Shaping a nanobody interface against MPT70

A lone tryptophan, carried on a helix, is the landmark of this site on the bacterial immunogenic protein MPT70. Around it lie hydrophobic side chains from helices and strands, interspersed with lysines and acidic residues. The binder is a nanobody of 124 residues. Every structure and binding effect described here is a computed estimate, and none has been measured.

Target sequence: MDNTLRGTGPFTLFAPIDKAFERLPQETKDTLWANKSKLKQVLSYHVVKGKLTADDLKDGQQIQTLEGHKFTVRRDGGTIYIDKAVLKVSNIPCSNGELHVLEDVIMPPLAK

Starting nanobody: EVQLVESGGGLVRAGGSLRLSCAASLRTSDFIIIAMGWFRQDPGKEREFVAAIMWFSSYTSYPDSVKGRFTISKDNARNAVYLQMNNLKPEDTAVYYCAVDALSGESDRIYDYWGQGTQVTVSS

Predicted complex (target, then binder):
Amino acid sequence: MDNTLRGTGPFTLFAPIDKAFERLPQETKDTLWANKSKLKQVLSYHVVKGKLTADDLKDGQQIQTLEGHKFTVRRDGGTIYIDKAVLKVSNIPCSNGELHVLEDVIMPPLAK
Amino acid sequence: EVQLVESGGGLVRAGGSLRLSCAASLRTSDFIIIAMGWFRQDPGKEREFVAAIMWFSSYTSYPDSVKGRFTISKDNARNAVYLQMNNLKPEDTAVYYCAVDALSGESDRIYDYWGQGTQVTVSS
């Protein structure tokens, strides 16, 4: 039978800076690395299917993540927030998508 | 599909050093690496986390058992990570596995990919 077309992305990754991870409570950091399922959940909350530039991120917009829950975009005074995290650097091209840099780690809502 | 090849293991006396290497082999450009790391396993026991590094930043993480002795580093251009292991102890003896969390072009989730492992043996 015919070729299966394989779609690669695009994906948009919202990557926290090093200090964002360092600022997490130690108990939280220990839990993430000890529990790889929880780590993947948090990482997946930083990924969106599709290519989203800074201009595509509209004030008040809720965007579904690969984790499954949505984060909320807010624009205030020329600053873009993803949930409570400042979008520090935007529109970094990468293979198969777009990269943005966040000031803080964003955490998915509790499942319950 | 991501394949991981570990190297650099071997036999070393207590107090010695080893440097492990792991390269991710990507047949296509449809994978995005999110994080890479190292785990180790004694026979009959569960795998133990050893080190991790985020791919799009420089954040690293280690358990207390290796903190200060092991250092993870990366080479983004080569899709590779390295584990510098200093002041090795007999309890560090294990099979060391490279691991990658990555997005696949056909997947809508992050997957774990694992290497075949490299033996590290630390003699007294």

Residues are numbered sequentially along each chain, without an antibody numbering scheme. At the start, the binder's CDR2 loop lies against target D18, F21 and the tryptophan, W33, while CDR3 reaches target F11, K40 and L43. Each variant is built on, and compared with, the best design so far, called the incumbent. Substitutions are always in the binder.

The first variant changes D to I at position 101, in CDR3, and is predicted to bind more tightly. The aspartate only grazes target L39, K40 and L43, whereas isoleucine packs against all three. Two leucines and the hydrocarbon stem of a lysine plausibly suit a nonpolar partner better than a carboxylate. Elsewhere, binder D108 gains contact with target F11, and binder D112 loses its salt bridge to target K36. This variant becomes the incumbent.

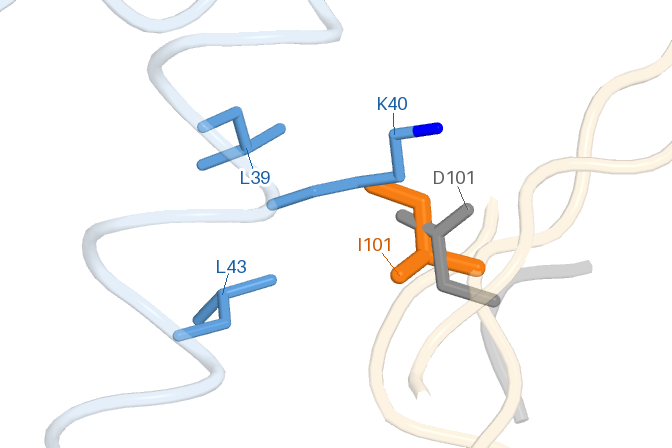
D to I at position 101 beside target L39, K40 and L43, with the old side chain gray, the new one orange and target residues blue. Throughout, dashed lines are the polar contacts of just the one model drawn; a bond that most other predictions lack is treated as absent in the text.

Changing D to E at position 108, also in CDR3, leaves predicted binding about the same. Either acid rests against target F11 and forms a salt bridge with target K49, so the extra methylene seems to add little. Binder D112 recovers its bridge to target K36, but the incumbent stays.

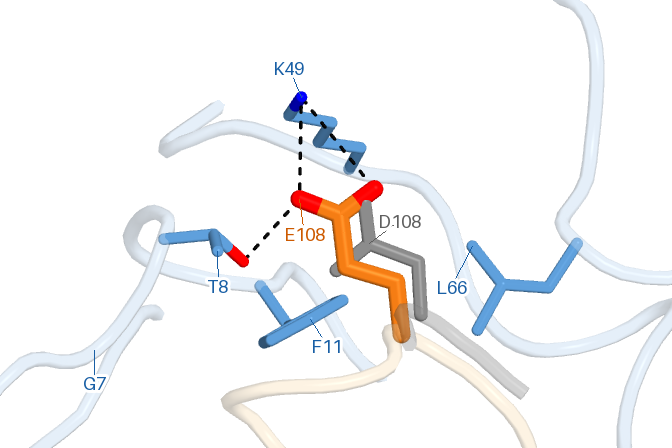
D to E at position 108, near target T8, F11 and K49.

The next variant combines S to G at position 58, G to A at position 105 and I to L at position 110, and it ranks level with the incumbent. In CDR2, binder residues 58 and 59 lose their backbone hydrogen bonds to target D18. In CDR3, residue 105 still only brushes the target, and the leucine keeps target L43 and S44 while releasing K40. New packing of binder S57 on target I17 and binder L103 on target V47 may offset the losses. None of the three is kept.

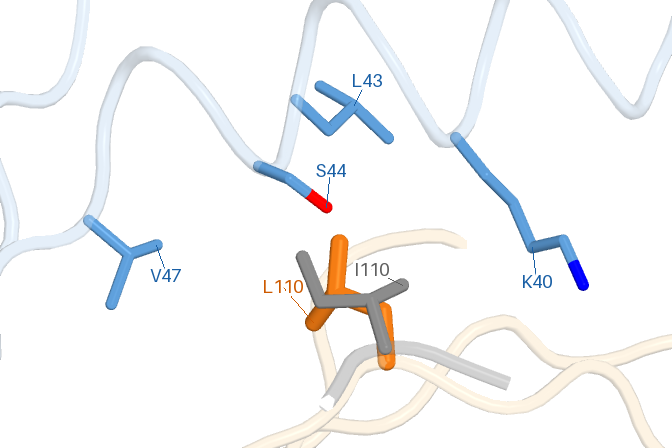
I to L at position 110, with target K40, L43, S44 and V47.

With S to D at position 29, Y to E at position 59 and S to T at position 61, the modelled interface deteriorates sharply. No reliable binding arrangement emerges. In the incumbent, S29 of CDR1 hardly meets the target, Y59 lies across target D18, F21, E22 and W33, and S61 hydrogen-bonds to that tryptophan. Trading an aromatic ring for an acid beside two target acids is a likely cause, although the three substitutions cannot be separated.

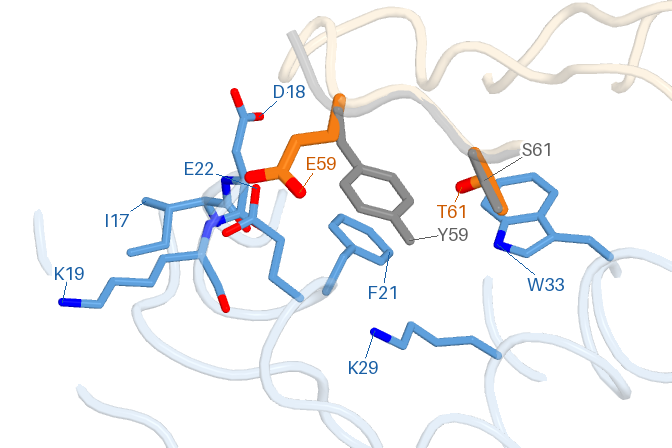
Y to E at position 59 and S to T at position 61, overlaid on the incumbent's pose near target D18, F21, E22 and W33.

A single substitution, S to P at position 57 in CDR2, is predicted to bind far more weakly. The serine hydrogen-bonds to target D18, and with proline the model finds no dependable pose. Proline cannot donate a hydrogen bond and restricts the backbone, which may not suit the loop in this incumbent, but the contacts do not settle the cause.

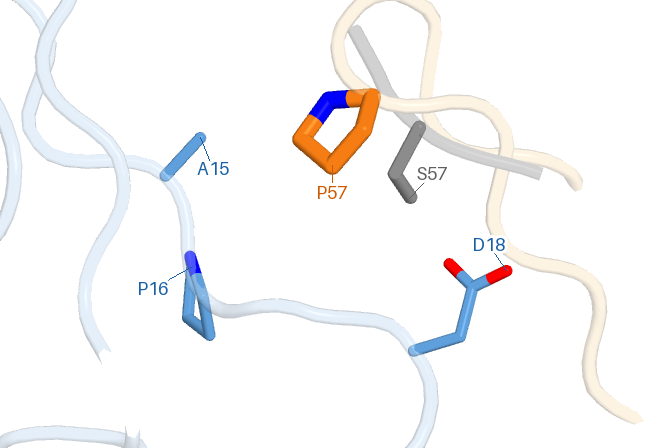
S to P at position 57, near target A15, P16 and D18.

Together, Y to R at position 59, S to G at position 104 and D to Y at position 112 are expected to reduce affinity greatly. Again the placement of the binder becomes uncertain. The variant gives up both the ring of binder Y59 and the salt bridge from binder D112 to target K40, while binder S104 has little contact to lose. Neither acid nor base at position 59 has ranked well, which suggests that the ring matters, though both came with other substitutions.

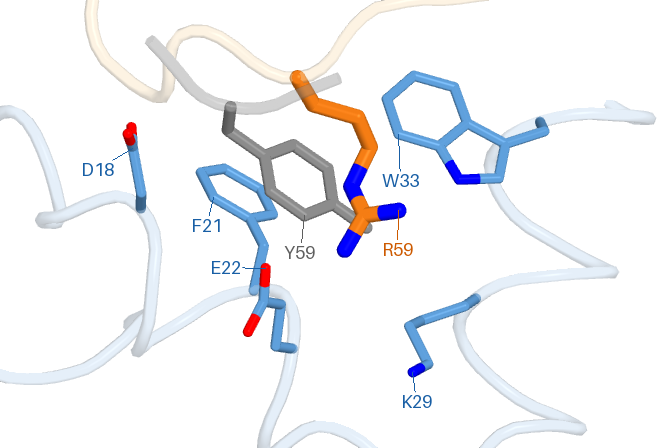
Y to R at position 59, with target D18, F21, E22 and W33.

The variant with D to G at position 108 ranks much lower. Glycine has no side chain to lay against target F11 or pair with target K49, and no convincing complex is obtained. Since glutamate is tolerated here, an acidic side chain appears more important than its exact length. Added loop flexibility may also contribute.

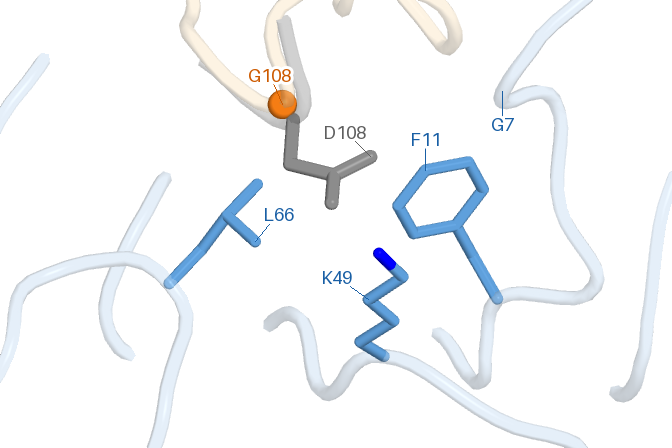
D to G at position 108, near target F11, K49 and L66.

Changing Y to D at position 111, in CDR3, is expected to enhance affinity. The contacts do not explain why: both residues merely skim target K40, and binder D112 loses some packing on that lysine. A negative charge near a basic part of the target might help at a distance. This variant is the new incumbent.

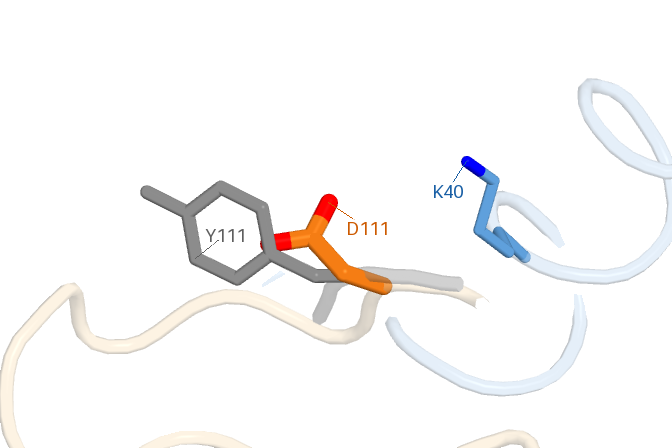
Y to D at position 111, beside target K40.

When A to D at position 35 is combined with S to G at position 58 and I to L at position 110, the modelled interface improves. The CDR1 alanine has no lasting contact, but the aspartate forms a salt bridge with target K36, on which binder I101 now also packs. The leucine retains only target L43. CDR2 exchanges its hydrogen bonds to target D18 for packing on target I17, and binder A52 leaves target W33. The substitutions at 58 and 110 were part of an earlier neutral variant, which points toward the aspartate without isolating it. All three are carried forward.

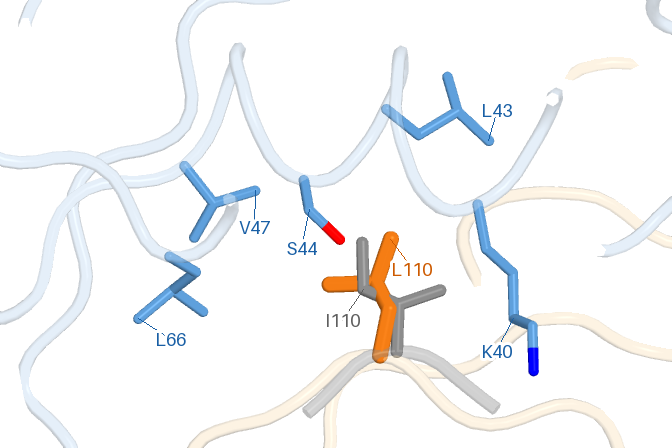
I to L at position 110, among target K40, L43, S44, V47 and L66.

With D to T at position 35, the design is predicted to bind worse. Threonine lightly touches target W33 and L43 but cannot form the salt bridge, and binder F39 and I101 lose their packing on target K36. Binder A52 and S61 gain contacts with target W33, apparently without making up the difference. This single substitution supports the value of an acid at position 35.

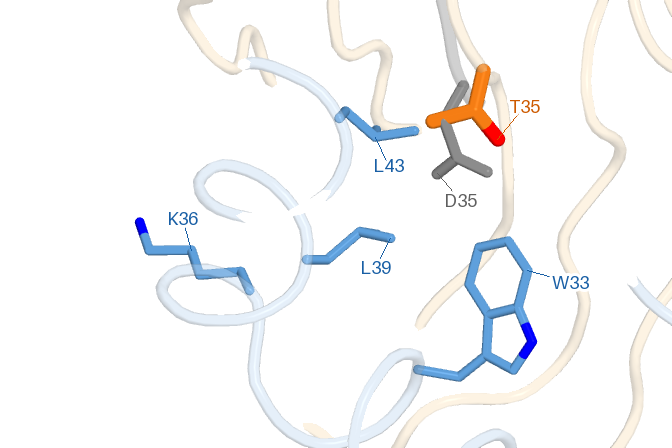
D to T at position 35, with target W33, K36, L39 and L43.

Replacing L with Y at position 110 ranks far below the incumbent. Tyrosine actually touches more, spanning target K40, L43, S44 and V47 and hydrogen-bonding to the backbone of L43. However, binder L103, D108 and D112 lose packing on target V47, F11 and K40, respectively. The bulky ring probably displaces the rest of CDR3, so extra contacts at one residue can come at the expense of its neighbours.

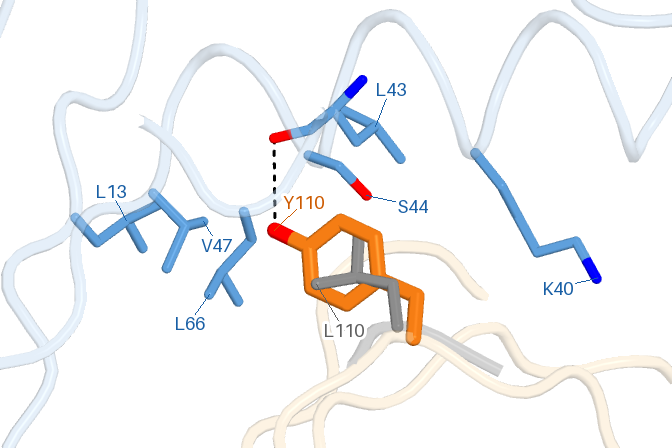
L to Y at position 110, with target K40, L43, S44 and V47.

Changing I to L at position 34, in CDR1, makes no appreciable difference to predicted affinity. Both isomers pack against target L13 and L43, a nonpolar patch that seems indifferent to where the side chain branches. The incumbent keeps its isoleucine.

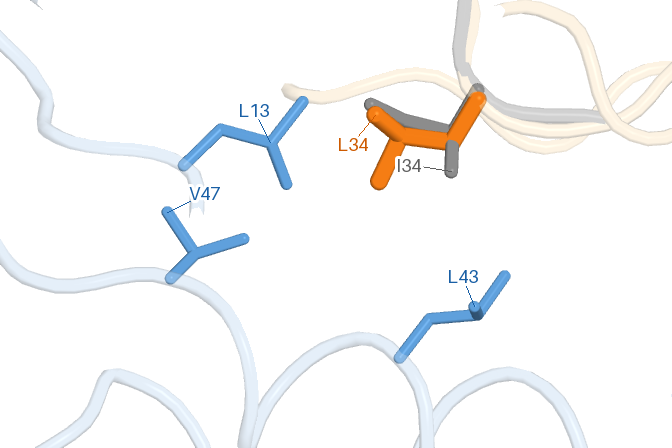
I to L at position 34, beside target L13, L43 and V47.

D to E at position 108, now made in the current incumbent, again leaves the ranking essentially unchanged. Glutamate preserves the contacts with target F11 and K49 and adds a hydrogen bond to target T8. Such a bond may gain little over bonding to water, and the aspartate stays.

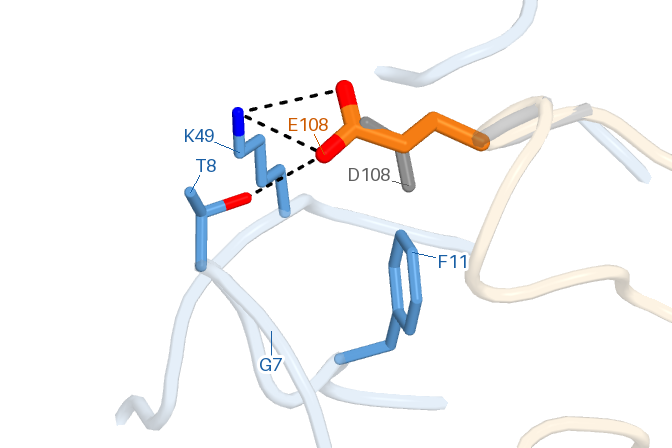
D to E at position 108, with target G7, T8, F11 and K49.

The variant with G to A at position 105 is predicted to bind about as well as the incumbent. Glycine makes a main-chain hydrogen bond with target T8, while alanine only brushes target T8 and F11. That bond therefore seems dispensable, but alanine offers no advantage and is not adopted.

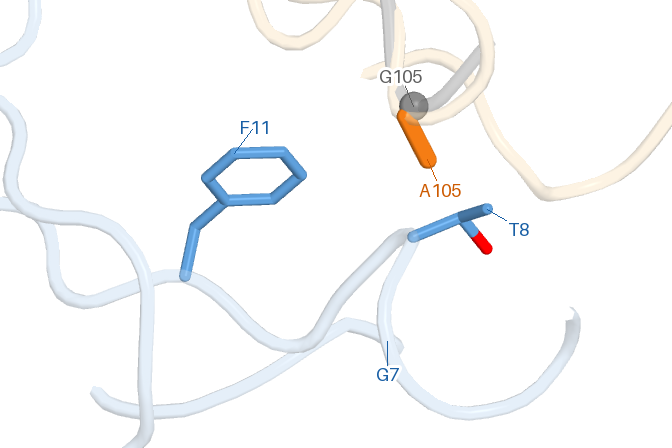
G to A at position 105, near target G7, T8 and F11.

Combining S to P at position 57, G to R at position 105 and D to E at position 108 leaves the modelled interface no better or worse. Proline keeps the packing on target I17 and D18 and adds F21. Arginine trades the bond to target T8 for packing on target F11 and N96, and glutamate still pairs with target K49. The earlier penalty for proline is absent, perhaps because binder residue 57 no longer hydrogen-bonds to target D18 and now neighbours a flexible glycine. The accompanying substitutions could also compensate. The incumbent stands.

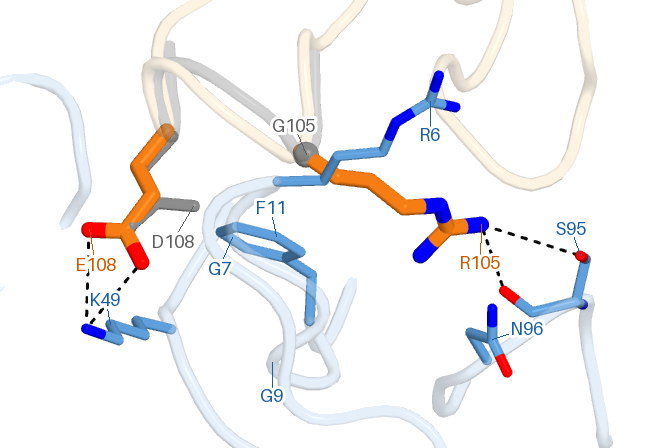
D to E at position 108 and G to R at position 105, near target F11, K49 and N96.

With M to F at position 54, in CDR2, the nanobody is predicted to bind more weakly. Methionine fits among target F21, W33 and L43. Phenylalanine keeps F21 and L43 and reaches target A15 and P16, but loses W33. Although binder D35 and A52 pick up contacts with the tryptophan, a flexible chain probably fills this space better than a rigid ring.

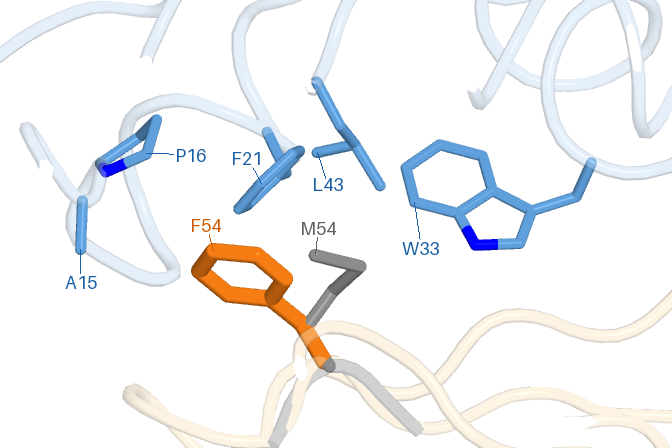
M to F at position 54, among target A15, P16, F21, W33 and L43.

The best design overall carries A to D at position 35, S to G at position 58, D to I at position 101, I to L at position 110 and Y to D at position 111. It is predicted to bind far better than the starting nanobody, and its interface is modelled with confidence.

Final nanobody: EVQLVESGGGLVRAGGSLRLSCAASLRTSDFIIIDMGWFRQDPGKEREFVAAIMWFSGYTSYPDSVKGRFTISKDNARNAVYLQMNNLKPEDTAVYYCAVIALSGESDRLDDYWGQGTQVTVSS

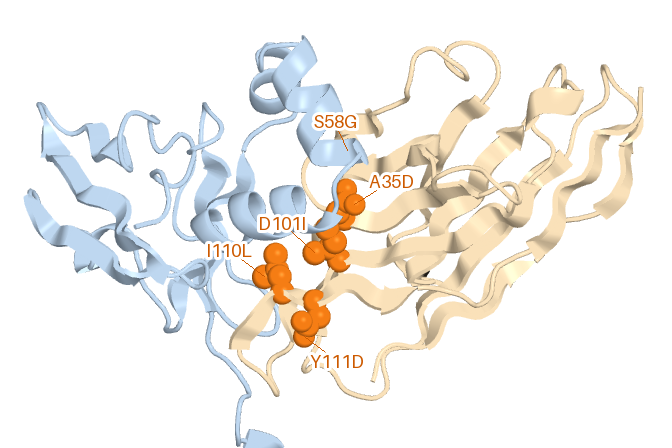
The whole final complex, with the target pale blue, the binder pale orange and the side chains that differ from the start as orange spheres.

For this target, the predictions favor a nonpolar centre flanked by acids. Around target F21 and W33, they favor a flexible methionine at binder position 54 and probably an aromatic ring at 59. Around target L43, they favor aliphatic side chains at binder positions 34, 101 and 110. Acids at binder positions 35, 108 and 112 pair with target K36, K49 and K40, respectively, though the last pairing is never tested alone. Aspartate is also preferred to tyrosine at binder position 111, for unclear reasons, while position 105 is permissive. The predictions argue against removing the acids at 35 and 108, placing a charge at 101 or possibly 59, and putting a bulky ring at 54 or 110. Proline at 57 is a risk that depends on the surrounding sequence.